# Fitting a nanobody to an archaeal NifU-like protein

A surface that mixes charged side chains, cysteine-bearing loops and nonpolar patches poses a chemical problem: a binder must fit its shape while compensating each buried polar group for the water it loses. Here that surface belongs to an archaeal NifU-like protein involved in iron-sulfur cluster formation. Every structure and binding effect described below is a computational prediction, not a measurement.

Target sequence: MYGDRLMDHYRKPRNQEDPGEDAVEGENPSCGDHVEMSVETEEGRVAEVRHDEDACAVCTAAASIVSEEAAGMDVEDALDADHNWMEGELGTELSPMRRKCGMLPLKTLQKALDS

Starting nanobody: EVQLLESGGGLVQPGGSLRLSCAASGFILIDHAMSWVRQAPGKGPEWVSGIDVPLGIIYYADSVQGRFTISRDNSKNTLYLQMNSLRAEDTAVYYCARNGFRPEDGPPGRPRRFSRGQGTLVTVSS

The two are predicted to dock like this:
Amino acid sequence: MYGDRLMDHYRKPRNQEDPGEDAVEGENPSCGDHVEMSVETEEGRVAEVRHDEDACAVCTAAASIVSEEAAGMDVEDALDADHNWMEGELGTELSPMRRKCGMLPLKTLQKALDS
Amino acid sequence: EVQLLESGGGLVQPGGSLRLSCAASGFILIDHAMSWVRQAPGKGPEWVSGIDVPLGIIYYADSVQGRFTISRDNSKNTLYLQMNSLRAEDTAVYYCARNGFRPEDGPPGRPRRFSRGQGTLVTVSS
């Protein structure tokens, strides 16, 4: 059962638009989830995150939440975020099976920040 | 390994009926939005119907409202499209798509990223 915040971000994803040619991809081959993200930084802070995905509801909502909540974070803090941060933002614990879906957008953002 | 396999197309007279099936593998339908999209010869893709299973909402294009019914069988991981009162204008290759629509934004502009099968041909002709 999905909570209200997850469902809001699934129904009305924020920053879901073409991330451009510089987008970084994340994939989970076992369930077929695919995410693209692009990030702009300014003075060591995350300024803007865009995303597009072909993924389950948890991953889709997580991408929206990550794009909104990462804006304004220090890049170092965004890189340090883990599954506890993601579950806190989603408002629910993720089963081991759904944890890969829920974590894919955050890991994709982190990949983009490291490039 | 996402796979979508459409079947059930064929030749039918105007006014007739067909039921399309889409067998899904590599993912579970209940966690996704699913849609039917069709492409008539010489035209671009046209969204037909969708079911957003997490939201519990079903949508139809105006052109098929009242004639087509989308449904699913979760135990078989299969999506269906029942097409009644078929018209020549319904002639197209029909595709099952994962995540192929956003009802609040509508279908215009940039296509949503999605997976689809190879399609099944429906021909409505006298």

Numbering runs sequentially along each chain, without an antibody scheme, and CDR1, CDR2 and CDR3 are the nanobody's binding loops. Each variant is compared with the working design, the best so far. Initially this is the starting nanobody, which has no reliable placement on the target.

## 1. Positions 110 and 114

What follows from mutating arginine 110 to lysine and phenylalanine 114 to arginine in CDR3? Little change in binding is expected. The loop trades an aromatic ring for extra positive charge but still finds no definite placement, and the pair is dropped.

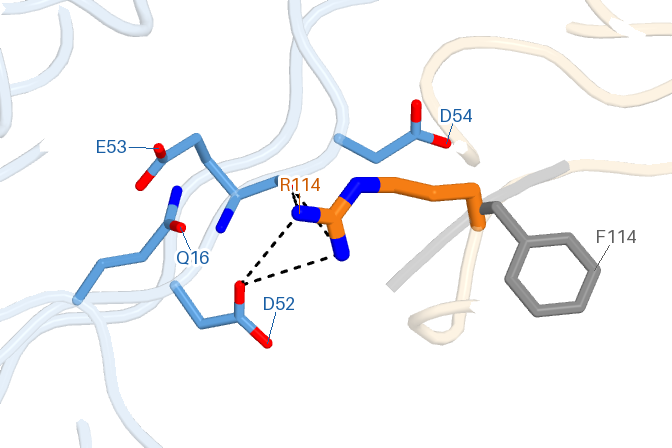
Phenylalanine 114 to arginine, with the old side chain gray, the new one orange, and target Gln16, Asp52, Glu53 and Asp54 blue. The close-ups each come from a single predicted structure, whose polar contacts are dashed; some don't hold up in repeat predictions, and the text doesn't count them.

## 2. Positions 110 and 112

What if arginine 110 to lysine comes with arginine 112 to serine? Predicted binding stays about level, so the working design stands. CDR3 loses a positive charge, and neither new residue keeps a consistent hold on the target.

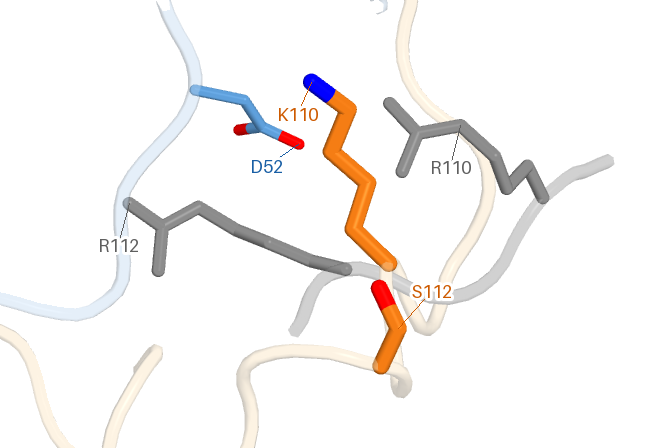
Arginine 110 to lysine and arginine 112 to serine, with target Asp52 and the old binder overlaid on the new pose.

## 3. Positions 31 and 114

How do aspartate 31 to valine in CDR1 and phenylalanine 114 to lysine in CDR3 fare? They are expected to hurt. Both make the binder more positive, but no dependable structure explains the loss.

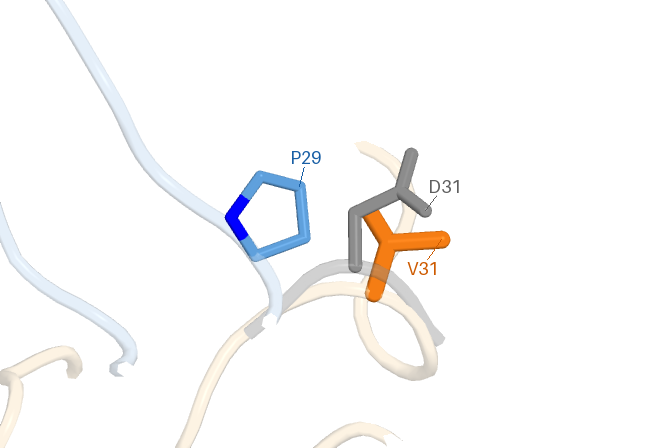
Aspartate 31 to valine, with target Pro29 and the old binder overlaid on the new pose.

## 4. Positions 31 and 32

Does CDR1 benefit from aspartate 31 to histidine with histidine 32 to glutamate? No, the prediction is weaker binding. The acid effectively moves one place along the loop, and its partners remain uncertain in either arrangement.

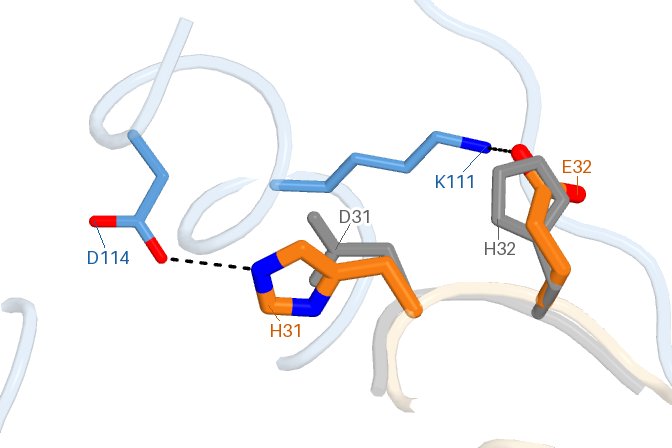
Aspartate 31 to histidine and histidine 32 to glutamate, with target Lys111 and Asp114 and the old binder overlaid on the new pose.

## 5. Positions 102 and 104

What about arginine 102 to glutamine and glutamate 104 to aspartate? This CDR3 pair is expected to hurt. It removes a charge and shortens an acid, though neither change can be tied to a contact.

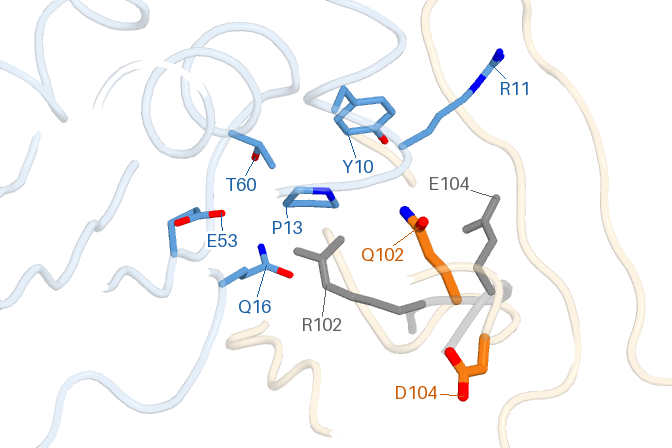
Arginine 102 to glutamine and glutamate 104 to aspartate, with target Tyr10, Arg11, Pro13, Gln16, Glu53 and Thr60.

## 6. Positions 33 and 112

What comes of alanine 33 to isoleucine in CDR1 and arginine 112 to leucine in CDR3? They are expected to make little difference and are not kept. Both loops become more hydrophobic without settling the binder's position.

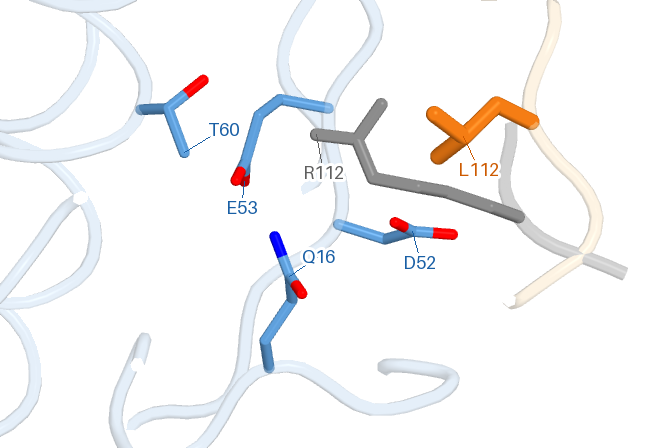
Arginine 112 to leucine, with target Gln16, Asp52, Glu53 and Thr60.

## 7. Positions 99 and 102

How does the design respond to asparagine 99 to aspartate and arginine 102 to serine? Predicted binding suffers. A less positive CDR3 might suit the target's acidic residues poorly, but there is no trustworthy placement to confirm this.

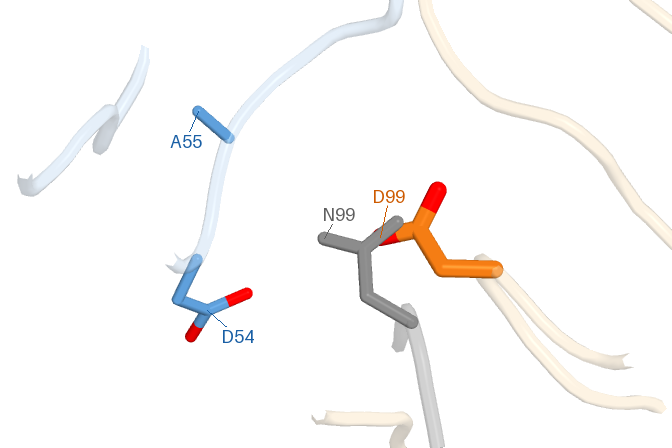
Asparagine 99 to aspartate, with target Asp54 and Ala55.

## 8. Positions 52 and 55

In CDR2, what do aspartate 52 to valine and leucine 55 to glutamine do? Together they are expected to hurt. One position turns nonpolar and the other polar, and the uncertain structures cannot separate their effects.

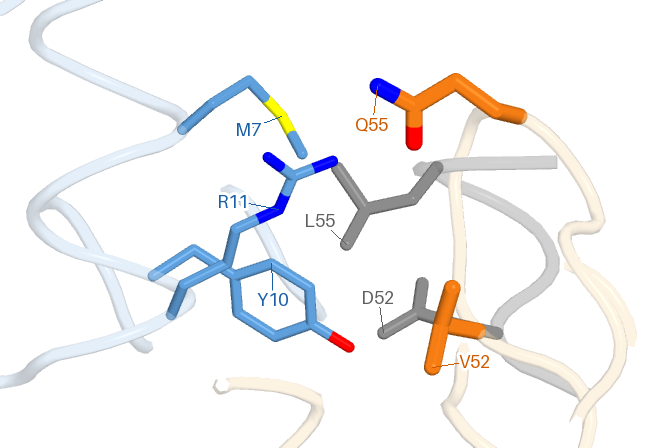
Aspartate 52 to valine and leucine 55 to glutamine, with target Met7, Tyr10 and Arg11 and the old binder overlaid on the new pose.

## 9. Positions 55 and 113

Does it matter if leucine 55 goes to isoleucine and arginine 113 to phenylalanine? Hardly, according to the prediction, and neither is retained. Shifting a branch in CDR2 and replacing a CDR3 charge with a ring leave the placement unresolved.

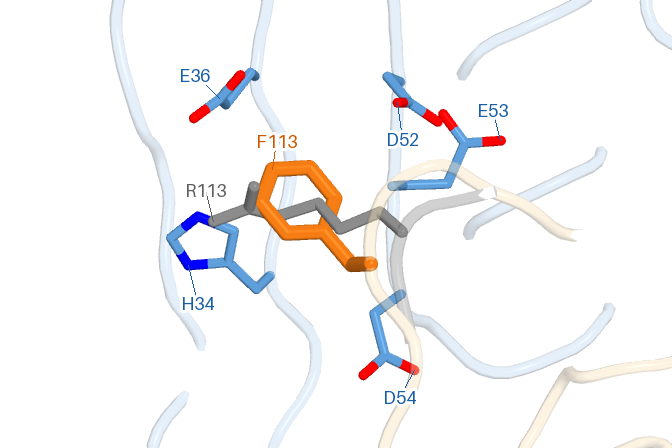
Arginine 113 to phenylalanine, with target His34, Glu36, Asp52, Glu53 and Asp54.

## 10. Positions 52 and 99

What if aspartate 52 to valine accompanies asparagine 99 to lysine? The combination is expected to hurt, so the starting nanobody remains the working design. Variant 8 also loses this aspartate, hinting that it matters, although neither variant isolates it or yields reliable contacts.

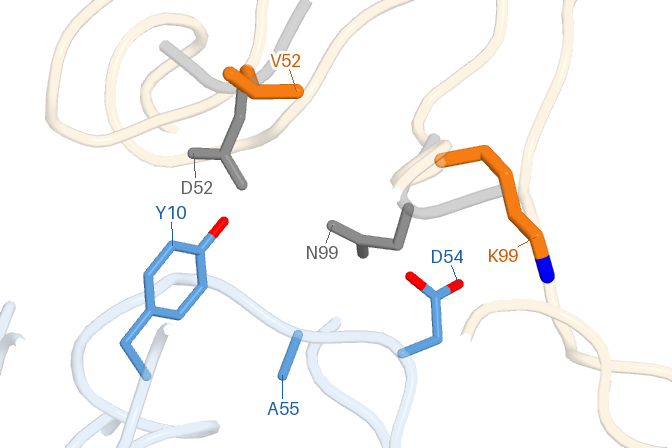
Aspartate 52 to valine and asparagine 99 to lysine, with target Tyr10, Asp54 and Ala55.

## 11. Positions 28 and 109

How do isoleucine 28 to leucine in CDR1 and glycine 109 to arginine in CDR3 perform? They are expected to help greatly, and both enter the working design.

The binder now has a defined placement, yet its Leu28 makes no lasting contact and its Arg109 only grazes target Glu17. These contacts do not explain so large a gain. Replacing flexible glycine may restrict the loop's shape, but neither mutation can be credited alone.

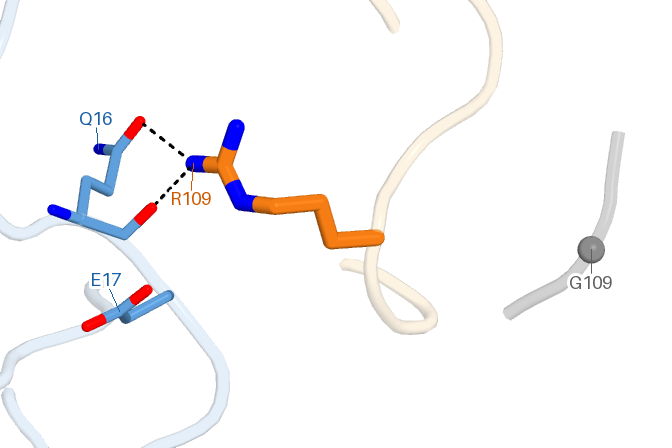
Glycine 109 to arginine, with target Gln16 and Glu17 and the old binder overlaid on the new pose.

## 12. Positions 26 and 32

What happens with glycine 26 to threonine and histidine 32 to tyrosine in CDR1? The pair is expected to help and is carried forward.

Binder His32 rests against target Cys56. Tyr32 keeps that contact, extends the packing to target Asp33 and Ala55, and hydrogen-bonds to Asp33. Its longer, hydroxyl-bearing side chain plausibly drives the gain, since position 26 just brushes target Ser30 and Cys31 either way.

Elsewhere, binder Glu1 gains a backbone hydrogen bond with target Pro29, and binder Arg98 a salt bridge with target Asp54. Some packing disappears, as does the salt bridge from binder Arg110 to target Asp18.

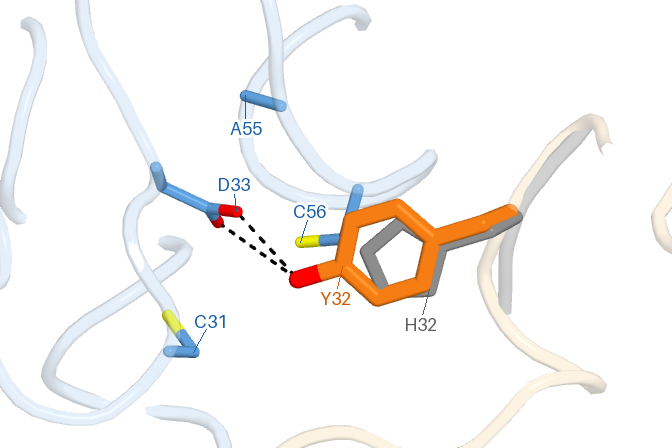
Histidine 32 to tyrosine, with target Cys31, Asp33, Ala55 and Cys56.

## 13. Positions 53 and 107

What is the effect of valine 53 to phenylalanine in CDR2 and proline 107 to glycine in CDR3? Predicted binding improves, and the working design takes both.

Binder Val53 has no stable partner, whereas Phe53 nestles against target Tyr2, Met7, Tyr10 and Ala57. The ring probably fills a nonpolar patch beyond valine's reach. Binder Pro54 shifts from target Tyr10 and Ala57 to Met7, which binder Leu55 leaves, and binder Asp52 gains a salt bridge with target Arg11. Position 107 has no persistent contact before or after, though glycine could contribute through loop flexibility.

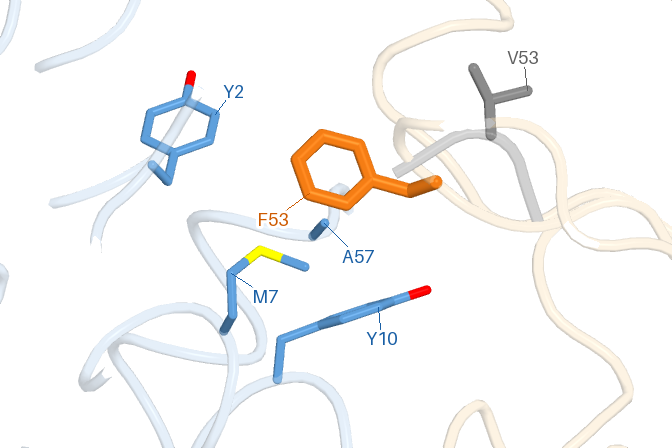
Valine 53 to phenylalanine, with target Tyr2, Met7, Tyr10 and Ala57.

## 14. Positions 33 and 52

Where do alanine 33 to isoleucine and aspartate 52 to isoleucine lead? They are expected to hurt severely and are discarded.

Binder Ile33 packs against target Tyr10, which alanine only skims. Ile52, however, gives up aspartate's hydrogen bond and packing with Tyr10 and its salt bridge with target Arg11. Binder Phe53 gains a backbone hydrogen bond to Tyr10 but loses its packing on target Tyr2, Met7 and Tyr10. New nonpolar contacts, including some from binder Leu55, apparently cannot replace this arrangement.

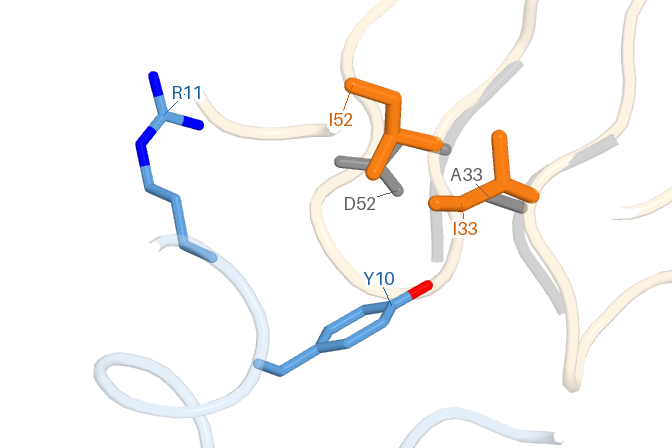
Alanine 33 to isoleucine and aspartate 52 to isoleucine, with target Tyr10 and Arg11.

## 15. Positions 26 and 115

What about threonine 26 to serine in CDR1 with serine 115 to arginine in CDR3? A large loss of binding is expected, so neither stays.

Position 26 keeps its glancing contacts. Binder Ser115 hydrogen-bonds to target Asp54 through both backbone and side chain, while Arg115 instead forms a salt bridge with it and bonds to the backbone of target Gly32. Binder Glu1 and Val2 lose their contacts with target Pro29, Ser30 and Gly32, suggesting that the long arginine crowds out the nanobody's N-terminus.

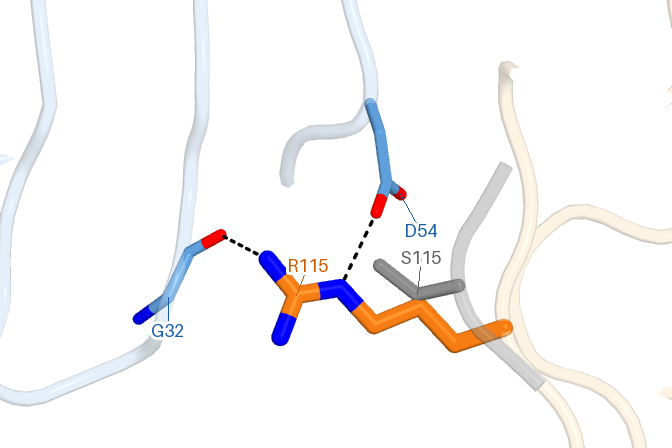
Serine 115 to arginine, with target Gly32 and Asp54.

## 16. Positions 32 and 112

How do tyrosine 32 to tryptophan and arginine 112 to asparagine compare with the working design? They are expected to hurt badly and are set aside.

Trp32 still lies against target Ala55 and Cys56 but loses Asp33, as does binder Arg98. Asn112 retains none of arginine's salt bridges to target Asp18 and Glu36 or its hydrogen bonds to target Gly20 and Asp52. Either mutation could be responsible. Variants 2 and 6 replace Arg112 with little effect, so any value it has may depend on the later binding arrangement.

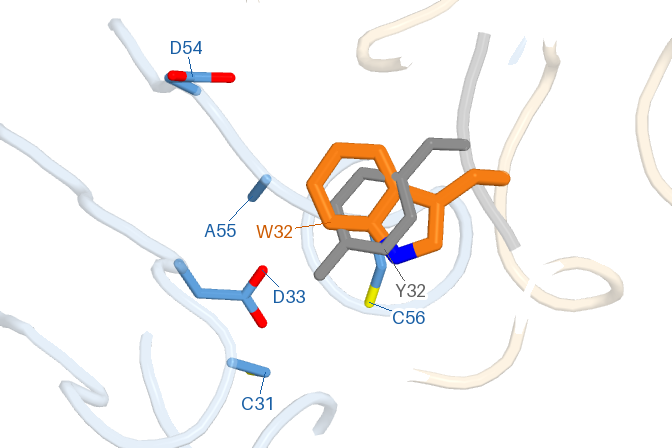
Tyrosine 32 to tryptophan, with target Cys31, Asp33, Asp54, Ala55 and Cys56.

## 17. Positions 27 and 99

What results from phenylalanine 27 to tyrosine in CDR1 and asparagine 99 to histidine in CDR3? Predicted binding falls sharply, and the working design is unchanged.

Tyr27 packs more closely on target Cys31, but His99 loses asparagine's hydrogen bond to target Asp54, and binder Arg98 loses its bond to that residue's backbone. A compact, neutral amide may fit best here. Variants with aspartate or lysine at 99 also fare worse, though each carries a second mutation.

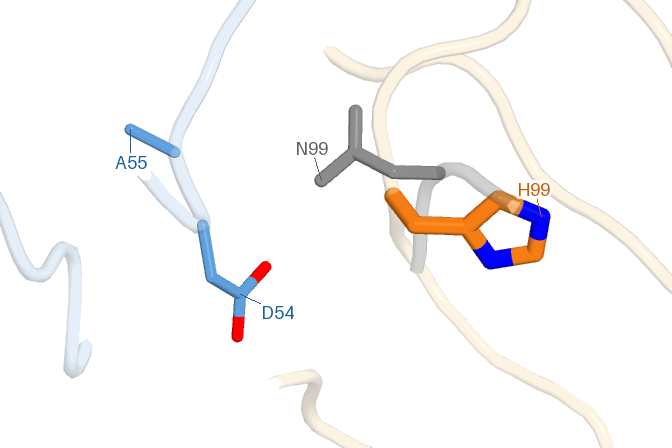
Asparagine 99 to histidine, with target Asp54 and Ala55.

## 18. Positions 27 and 32

What do phenylalanine 27 to histidine and tyrosine 32 to phenylalanine bring? The pair is expected to hurt and is not adopted.

Position 27 scarcely reaches target Cys31 either way. Phe32 preserves packing on target Ala55 and Cys56 but loses both hydrogen bond and packing with Asp33. Binder Arg113 also loses its salt bridge with target Glu25. Histidine, tryptophan and phenylalanine at 32 all miss Asp33, which suggests that tyrosine's hydroxyl matters.

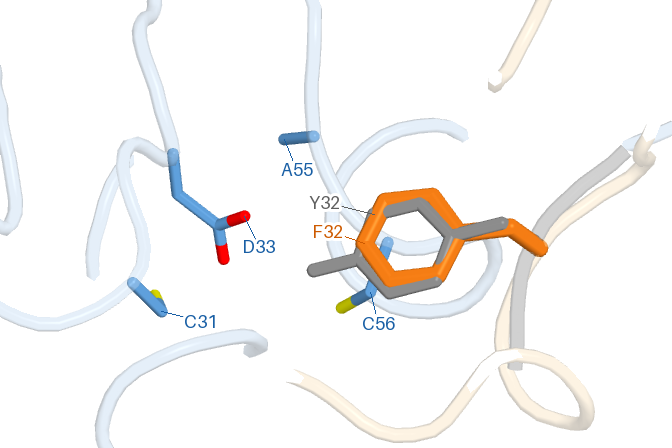
Tyrosine 32 to phenylalanine, with target Cys31, Asp33, Ala55 and Cys56.

## What this target wants

Variant 13 is the best design overall, with predicted binding far better than the start. It carries glycine 26 to threonine, isoleucine 28 to leucine, histidine 32 to tyrosine, valine 53 to phenylalanine, proline 107 to glycine and glycine 109 to arginine.

Final sequence: EVQLLESGGGLVQPGGSLRLSCAASTFLLIDYAMSWVRQAPGKGPEWVSGIDFPLGIIYYADSVQGRFTISRDNSKNTLYLQMNSLRAEDTAVYYCARNGFRPEDGGPRRPRRFSRGQGTLVTVSS

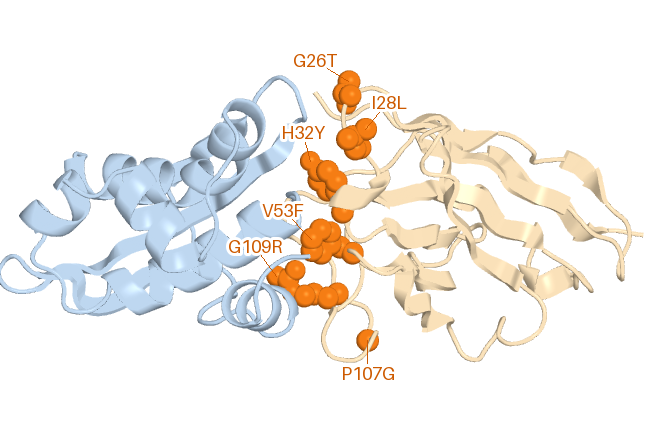
The whole final complex, with the target pale blue, the binder pale orange and side chains that differ from the start as orange spheres.

The predictions favor two aromatic anchors on the binder: tyrosine at 32, which packs and hydrogen-bonds to target Asp33, and phenylalanine at 53, which covers target Tyr2, Met7, Tyr10 and Ala57. Each has an acidic neighbor, with binder Asp31 pairing with target Arg98 and binder Asp52 with target Arg11.

In CDR3, the favored design sets arginines against the target's acids: Arg98 meets Asp33 and Asp54, Arg109 meets target Asp52, Arg112 meets Asp18 and Glu36, and Arg113 meets Glu25 and Glu36. Small polar residues at binder positions 99 and 115 hydrogen-bond to target Asp54, while the N-terminus pairs with the backbone of target Pro29 and Ser30.

The predictions argue against nonpolar replacements for binder Asp52, larger or charged residues at 99 and 115, and other rings in place of Tyr32. Because every mutation comes in a pair, these preferences for single positions remain inferences.